# Substitutions in a nanobody against a BLUF domain

The target was the BLUF domain of photoactivated adenylate cyclase subunit alpha from Euglena gracilis.

Target sequence: LITLTYISQAAHPMSRLDLASIQRIAFARNESSNITGSLLYVSGLFVQTLEGPKGAVVSLYLKIRQDKRHKDVVAVFMAPIDERVYGSPLDMT

Starting nanobody, numbered sequentially along the chain: QLQLVESGGGLVQAGGSMRLSCAASRNVDFIFTGWHRQAPGKQRELVAKIIAGKIHYADSVKGRFTISRDNTKNTVYLQMNSLKVEDTAVYYCAAIALEDVKLYWGQGTQVTVSS

In silico complex, binder last:
């Protein structure tokens, strides 16, 4: 298991509908890949943590970096973990 | 558990200066720190932030406000110079802790700028 946290800048201000769509899609994708984590949107920034199998987390992160809804993606933490902190495929705030 | 406590607010005349402080209750790594403000009847707005070592200011405060961080004191500062009546608001400290990727807010401190 690994954990990976990144920060990025939203490409445009996100509406309530934009965030709901992101939540629905990310929840399903994470669940199918055995990934748990969180996504925070504040002040035009996304902050996301991904927990799961190394291959799945790295693969998902690479896809996330290509997503046009944000830019300037920076991984700020990545480490092996013994157990998960998040109990759901996606916690949003 | 983790708390953010703002201090330094109060009453100041236009043209004056004031420094706000935001102290964290524990020594933790933050991936985001910032100041927001909310004037009466308005939405809370970003004033300044530090993210991944990069600093950003709202256009309305550029050149007048400076955000800084002292890691030895777990404290984030907002130096406010050349204050205007329009800067009157409750100022909130915000931070995202690396350990849990959770947003923490302070309780706010009132800044009142009189002409």
């Amino acid at each position: 298991l690994i954990t990976l946290t990144y920060i990025s800048q939203a490409a445009h201000p996100m509406s309530r509908l934009d965030l709901a769509s992101i939540q629905r899609i990310a929840f399903a994708r994470n669940e199918s890949s055995n990934i748990t984590g969180s996504l925070l949107y504040v002040s035009g920034l996304f902050v996301q943590t991904l927990e799961g199998p190394k291959g799945a987390v790295v693969s998902l992160y690479l896809k996330i970096r290509q997503d046009k809804r944000h830019k300037d993606v920076v991984a700020v933490f990545m480490a092996p973990i013994d157990e998960r902190v998040y109990g759901s495929p996606l916690d949003m705030t | 558990q983790l708390q953010l406590v703002e201090s330094g607010g109060g009453l100041v005349q236009a043209g004056g200066s004031m420094r706000l402080s935001c102290a964290a209750s524990r020594n933790v790594d933050f991936i985001f720190t910032g100041w927001h403000r909310q004037a009466p009847g308005k939405q809370r707005e970003l004033v300044a932030k530090i993210i991944a070592g990069k600093i950003h200011y709202a256009d309305s405060v550029k050149g007048r406000f400076t955000i800084s961080r002292d890691n030895t004191k777990n404290t984030v500062y907002l130096q406010m110079n050349s204050l205007k009546v329009e800067d009157t608001a409750v100022y909130y400290c915000a931070a995202i802790a690396l350990e849990d990727v959770k947003l923490y807010w302070g309780q706010g401190t009132q800044v009142t700028v009189s002409s």

All structures were computed rather than measured, so every effect on binding should be read as a prediction.

## The CDR3 and CDR1 loops

Round 1 changed K to R at position 102, in the binder's CDR3. The starting design had no reliable placement on the target, so no contacts could be assigned to K102. The substitution was predicted to be neutral, and the starting sequence remained the working design. Exchanging one long, positive side chain for another left the placement unresolved.

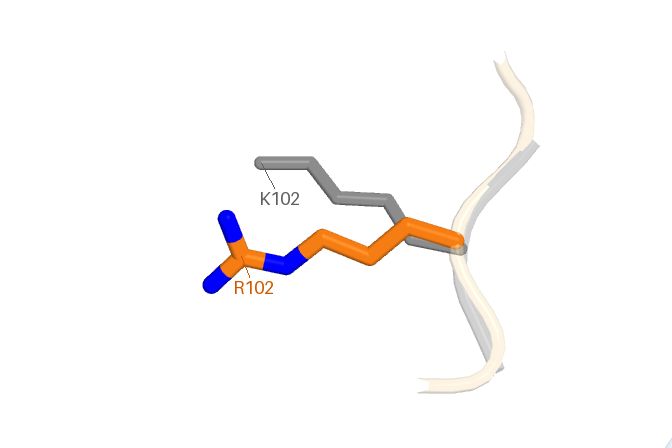
K to R at binder position 102, with the old side chain in gray and the new in orange; target residues, otherwise blue, were too distant to draw. Only one of the repeated predictions is pictured each time, with dashes for its possible hydrogen bonds; the text goes by what most predictions agree on, which may be fewer bonds.

Round 2 combined D to R at position 29 and F to Y at position 32, in CDR1, with V to Q at position 101 and K to R at position 102, in CDR3. None of the old residues had defined contacts. The set was predicted to stabilize the complex and became the working design.

The binder now had a defined pose. Its Q101 formed hydrogen bonds with target T5, S38 and T49, its Y32 rested against target L45, and its R29 grazed target F77. R102 had no lasting partner. A glutamine amide can both donate and accept hydrogen bonds, which plausibly suited this cluster of hydroxyl groups on the target's strands, although no single substitution could be credited.

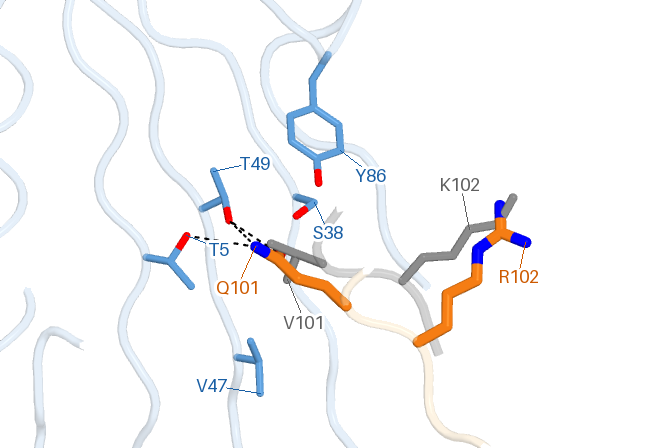
V to Q at position 101 and K to R at position 102, with target T5, S38, V47, T49 and Y86.

Round 3 changed I to V at position 51, in CDR2, along with I to F at position 96, Q to M at position 101 and L to I at position 103, in CDR3. Binder I51 had lain against target I7 and L45, I96 against target L40, and L103 against target V42, while Q101 had bonded to the hydroxyl cluster. The combination was predicted to be deleterious and was discarded. The pose became uncertain. Loss of the amide or added bulk at position 96 may have contributed, but their effects could not be separated.

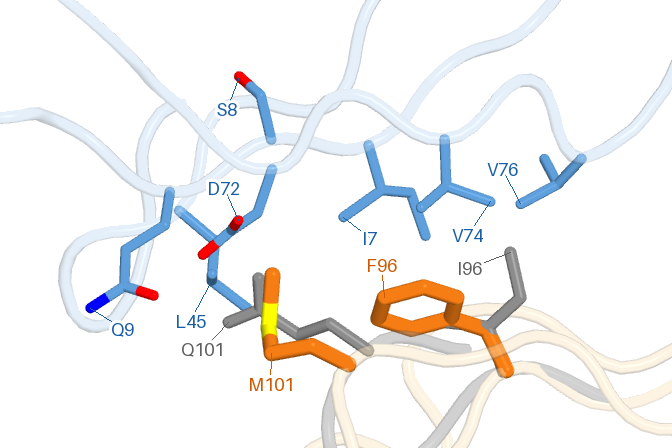
Q to M at position 101 and I to F at position 96, with the old binder superimposed on the new pose and target residues including I7, Q9, L45 and V74.

Round 4 changed only Y to L at position 32, where the binder's ring had contacted target L45. This was predicted to destabilize the complex, so Y32 stayed. The variant could not be placed reliably. Since leucine is also hydrophobic, the position probably depended on something more specific, such as tyrosine's reach, flat ring or hydroxyl group.

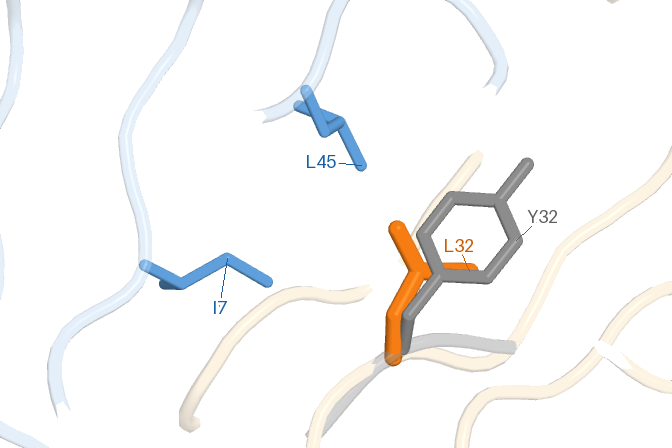
Y to L at position 32, with target I7 and L45.

## CDR2 and the surface around target I7, Q9 and L45

Round 5 paired I to Y at position 51 with A to M at position 52. Binder I51 had packed against target I7 and L45, and A52 had lightly touched target I7, V74 and V76. The pair was predicted to be strongly deleterious and was dropped. No dependable pose remained. Both side chains had grown, so crowding against the target's strands was a reasonable explanation, though either could have been responsible.

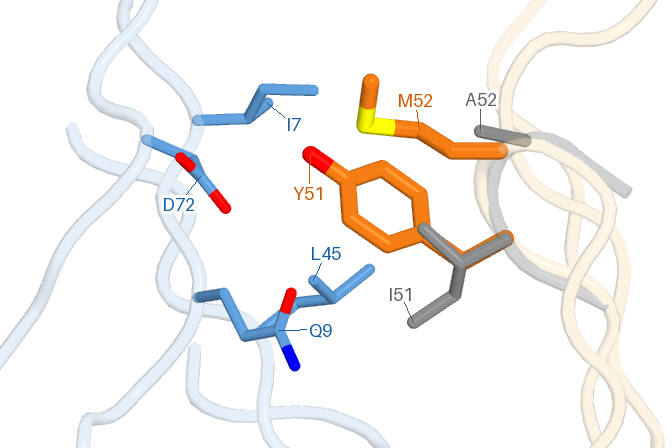
I to Y at position 51 and A to M at position 52, with the old binder superimposed on the new pose and target I7, Q9, L45 and D72.

Round 6 changed K to L at position 49, where the binder's lysine had made marginal contact with target Q9 and L45. The predicted effect was destabilizing, and K49 was retained. The binder again lost its defined placement. Such light contacts did not readily explain the result, although a long side chain with a polar tip may have suited the site better than leucine.

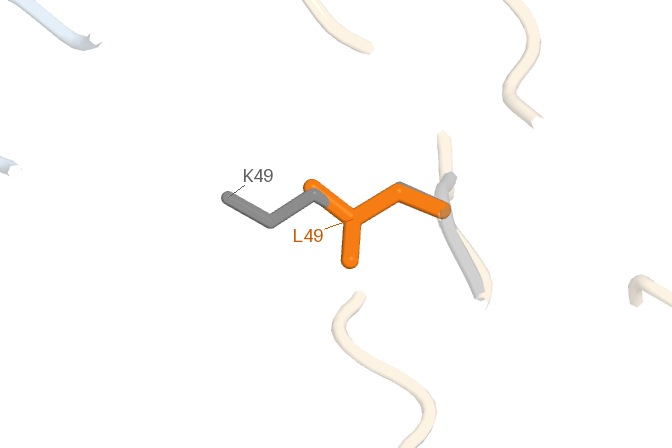
K to L at position 49, with the old binder superimposed on the new pose and no target residue near enough to draw.

## CDR3, CDR2 and the hydroxyl cluster

Round 7 changed Q to F at position 101 and L to I at position 103. Binder Q101 had bonded to target T5, S38 and T49, and L103 had contacted target V42. Together the substitutions were predicted to be neutral, leaving the working design unchanged.

In a shifted pose, F101 lay against target T5 and F77, and I103 still met target V42. Binder Y32, I51 and W105 gained contacts with target I7, V74 and V42, respectively, while binder L98 lost target T5. New nonpolar packing appeared to offset the missing hydrogen bonds.

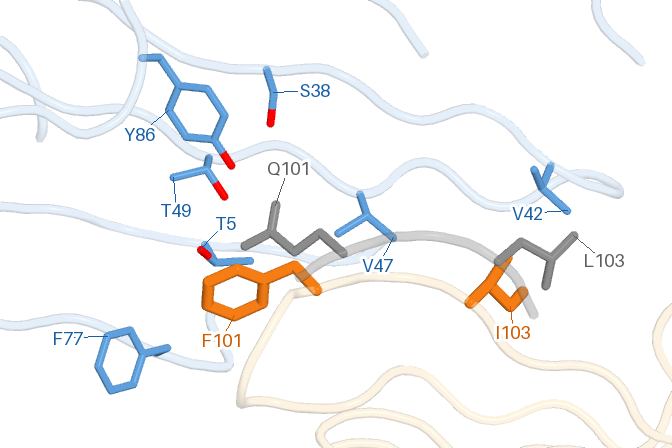
Q to F at position 101 and L to I at position 103, with target residues including T5, S38, V42, T49 and F77.

Round 8 combined K to Y at position 49, I to V at position 51, L to H at position 98 and Q to E at position 101. Binder K49 had brushed target Q9 and L45, I51 had met target I7 and L45, L98 had covered target T5 and F77, and Q101 had engaged the hydroxyl cluster. The prediction was again neutral, and the set was not carried forward.

The pose moved, with E101 hydrogen-bonded to target T49 and Y86. Y49 packed against target L45 and V51 against target I7, V74 and V76, but H98 only skimmed target F77. Elsewhere, binder Y32 gained target I7, and binder H36 and R44 reached target S43, the latter through a backbone hydrogen bond. Binder I31 lost target V76. The gains and losses seemed to cancel.

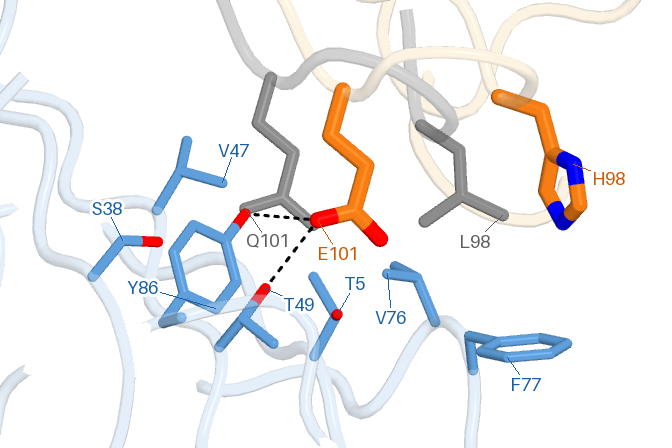
Q to E at position 101 and L to H at position 98, with target residues including T5, T49, F77 and Y86.

## The edges of the interface

Round 9 changed D to L at position 100, a CDR3 site with no persistent target contact. The substitution was predicted to be strongly beneficial and entered the working design. L100 had no persistent contact either, so direct packing did not explain the gain. Removing a negative charge beside binder E99, or altering the loop's preferred shape, might have helped present the neighboring residues to the target.

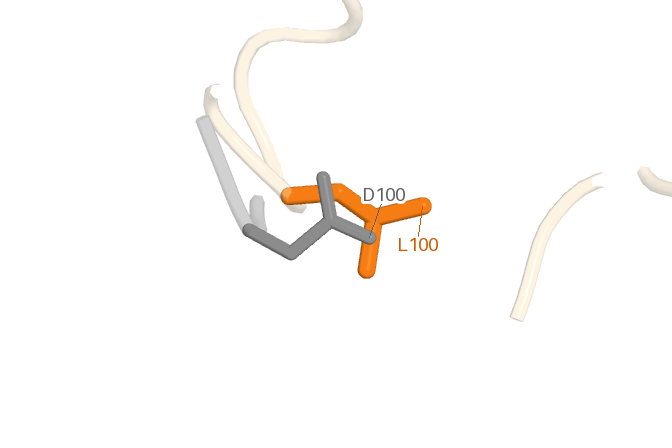
D to L at position 100, with no target residue near enough to draw.

Round 10 changed K to T at position 49 and L to I at position 103. Binder K49 had just reached target Q9, and L103 had rested on target V42. A large destabilization was predicted, and neither substitution was kept. The variant had no trustworthy pose. Because I103 had been tolerated in round 7 and shortening K49 had been unfavorable in round 6, threonine was the likelier cause, but this pair did not isolate it.

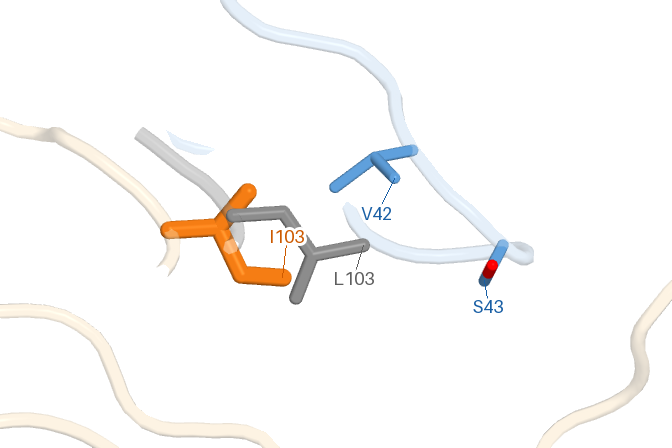
L to I at position 103, with target V42 and S43.

Round 11 changed T to V at position 33, in CDR1, and H to T at position 56, in CDR2. Binder T33 had no regular partner on the target, and H56 had only grazed target Q9. The pair was predicted to be beneficial, and both joined the working design. Neither new residue held a target contact, leaving the gain unexplained by the interface. An indirect effect on the support of the loops was possible.

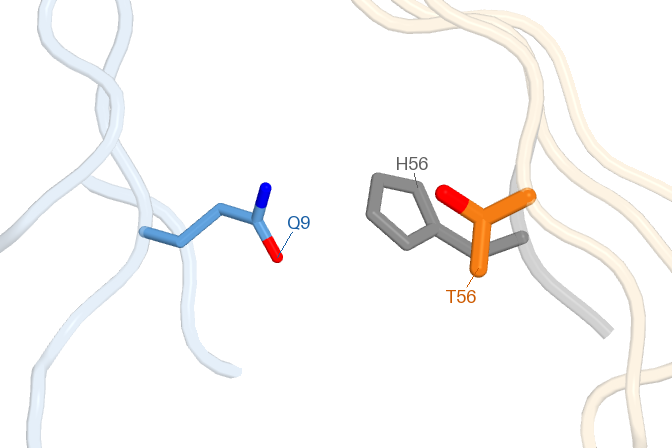
H to T at position 56, with target Q9.

## CDR1 and CDR3 around target V47

Round 12 combined R to Y at position 29, I to L at position 31, I to L at position 96 and Q to H at position 101. Binder R29 had brushed target F77, I31 had packed against target I7, V47 and V76, and I96 had lightly touched target L40, V42, L45 and V47. Q101 had bonded to target S38 and T49 while lying against V47. This set was predicted to destabilize the complex greatly and was rejected. The placement became unreliable, perhaps because altered side-chain shapes fitted poorly around target V47, though no one substitution could be blamed.

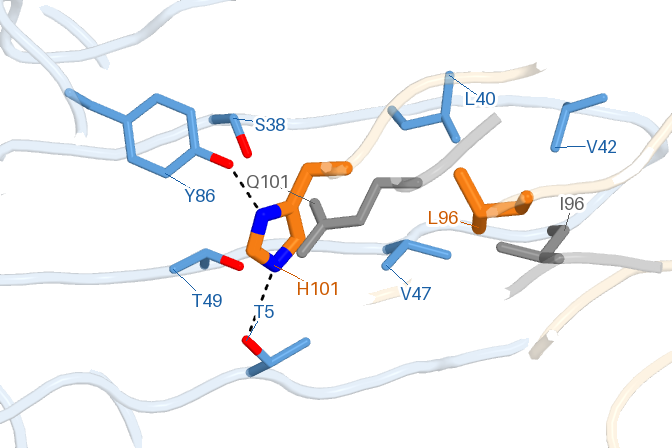
Q to H at position 101 and I to L at position 96, with target residues including S38, L40, V42, V47 and T49.

Round 13 changed I to Y at position 31 and Q to M at position 101. Binder I31 had occupied the nonpolar patch of target I7, V47 and V76, and Q101 had engaged target S38, T49 and V47. The predicted effect was severely deleterious, so the working design stood. No convincing pose emerged. Tyrosine may have been too large for the patch, and methionine could not reproduce the amide's hydrogen bonds, but their contributions remained entangled.

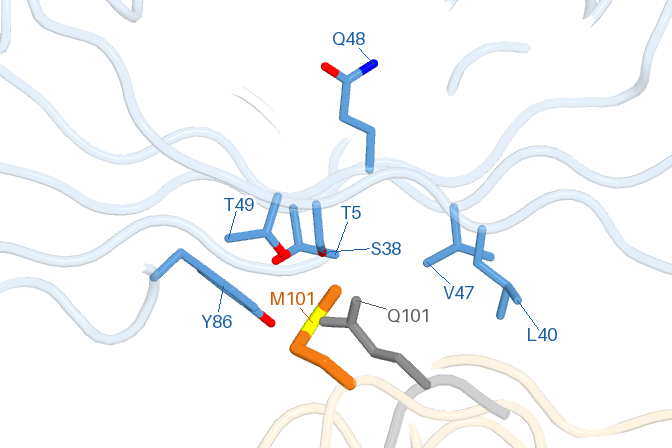
Q to M at position 101, with target residues including T5, S38, V47 and T49.

Round 14 changed only Q to R at position 101, replacing the residue that had bonded to target S38 and T49 and packed against V47. Arginine was predicted to be deleterious, and Q101 was retained. R101 formed hydrogen bonds with target S38, T49 and Y86, but no longer packed against V47. Hydrogen bonding alone therefore seemed insufficient, and arginine's greater length or positive charge may have fitted the site less well.

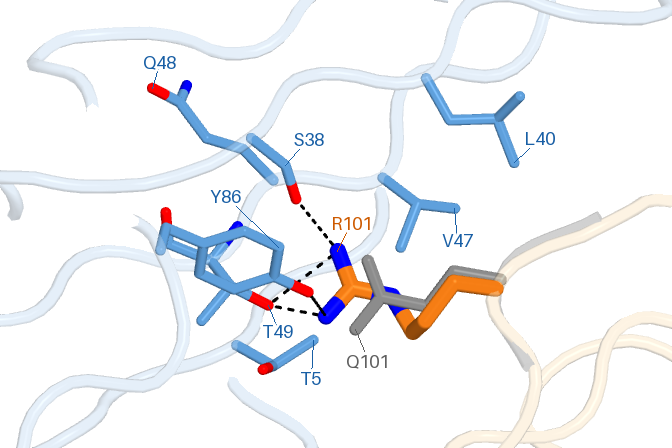
Q to R at position 101, with target residues including S38, V47, T49 and Y86.

Round 15 changed E to D at position 99 and Q to L at position 101. Binder E99 had no sustained target contact, whereas Q101 had met target S38, T49 and V47. The pair was predicted to be strongly destabilizing and was set aside. D99 also lacked a partner, and L101 kept the packing against target V47 without the hydrogen bonds. Their loss, without the new packing seen in round 7, was a likely cause, although D99 could have affected the loop.

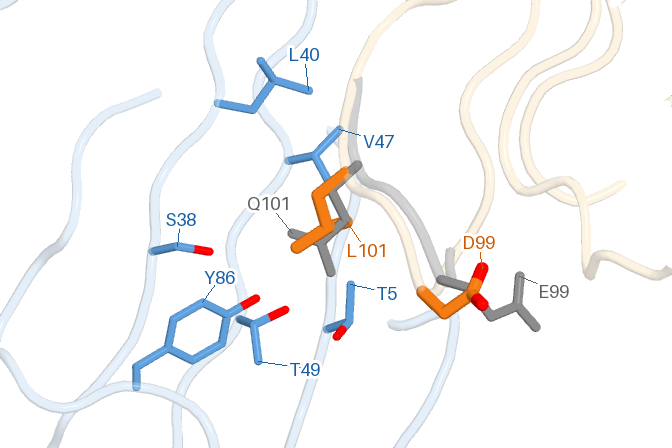
Q to L at position 101 and E to D at position 99, with target residues including S38, V47 and T49.

## The interface as a whole

The best design was the working design from round 11. It carried R29, Y32, Q101 and R102 from round 2, L100 from round 9, and V33 and T56 from round 11. Together these were predicted to stabilize the complex greatly relative to the start, with moderate confidence in the modeled interface.

Final sequence: QLQLVESGGGLVQAGGSMRLSCAASRNVRFIYVGWHRQAPGKQRELVAKIIAGKITYADSVKGRFTISRDNTKNTVYLQMNSLKVEDTAVYYCAAIALELQRLYWGQGTQVTVSS

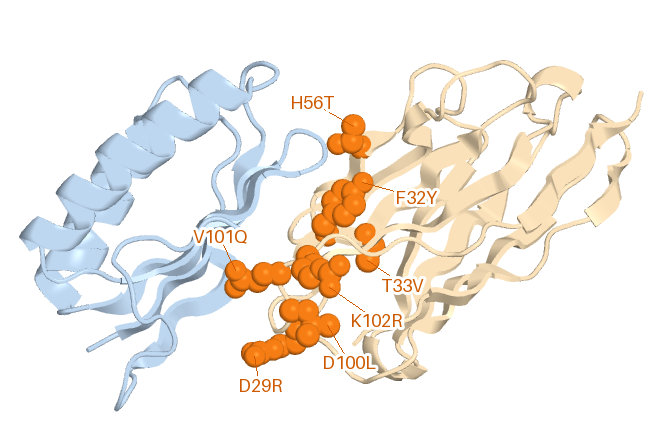
The final complex, with the target in pale blue, the binder in pale orange and side chains that differ from the start as orange spheres.

The predictions favored a binder that covered the target's nonpolar strands with closely fitting side chains. In CDR1, I31 met target I7, V47 and V76, and the aromatic Y32 met target L45. In CDR2, I51 lay against target I7 and Q9, and the small A52 against target V74. In CDR3, L98 covered target T5 and F77, and L103 covered target V42.

Polar contacts completed the fit. Binder K49 formed a hydrogen bond with target Q9, and binder K54, which was never varied, formed a salt bridge with target D72. At position 101 the predictions favored glutamine, which joined hydrogen bonds to target S38 and T49 with packing on V47. Phenylalanine and glutamate were tolerated there in combinations that shifted the pose. Away from direct contact, leucine was favored over aspartate at position 100, as was the pair V33 and T56 over the original residues.

The predictions argued against leucine at position 32 or 49 and arginine at position 101. Less directly, from combined substitutions, they also disfavored bulkier residues at positions 31, 51 and 52, threonine at position 49, and methionine, leucine or histidine at position 101.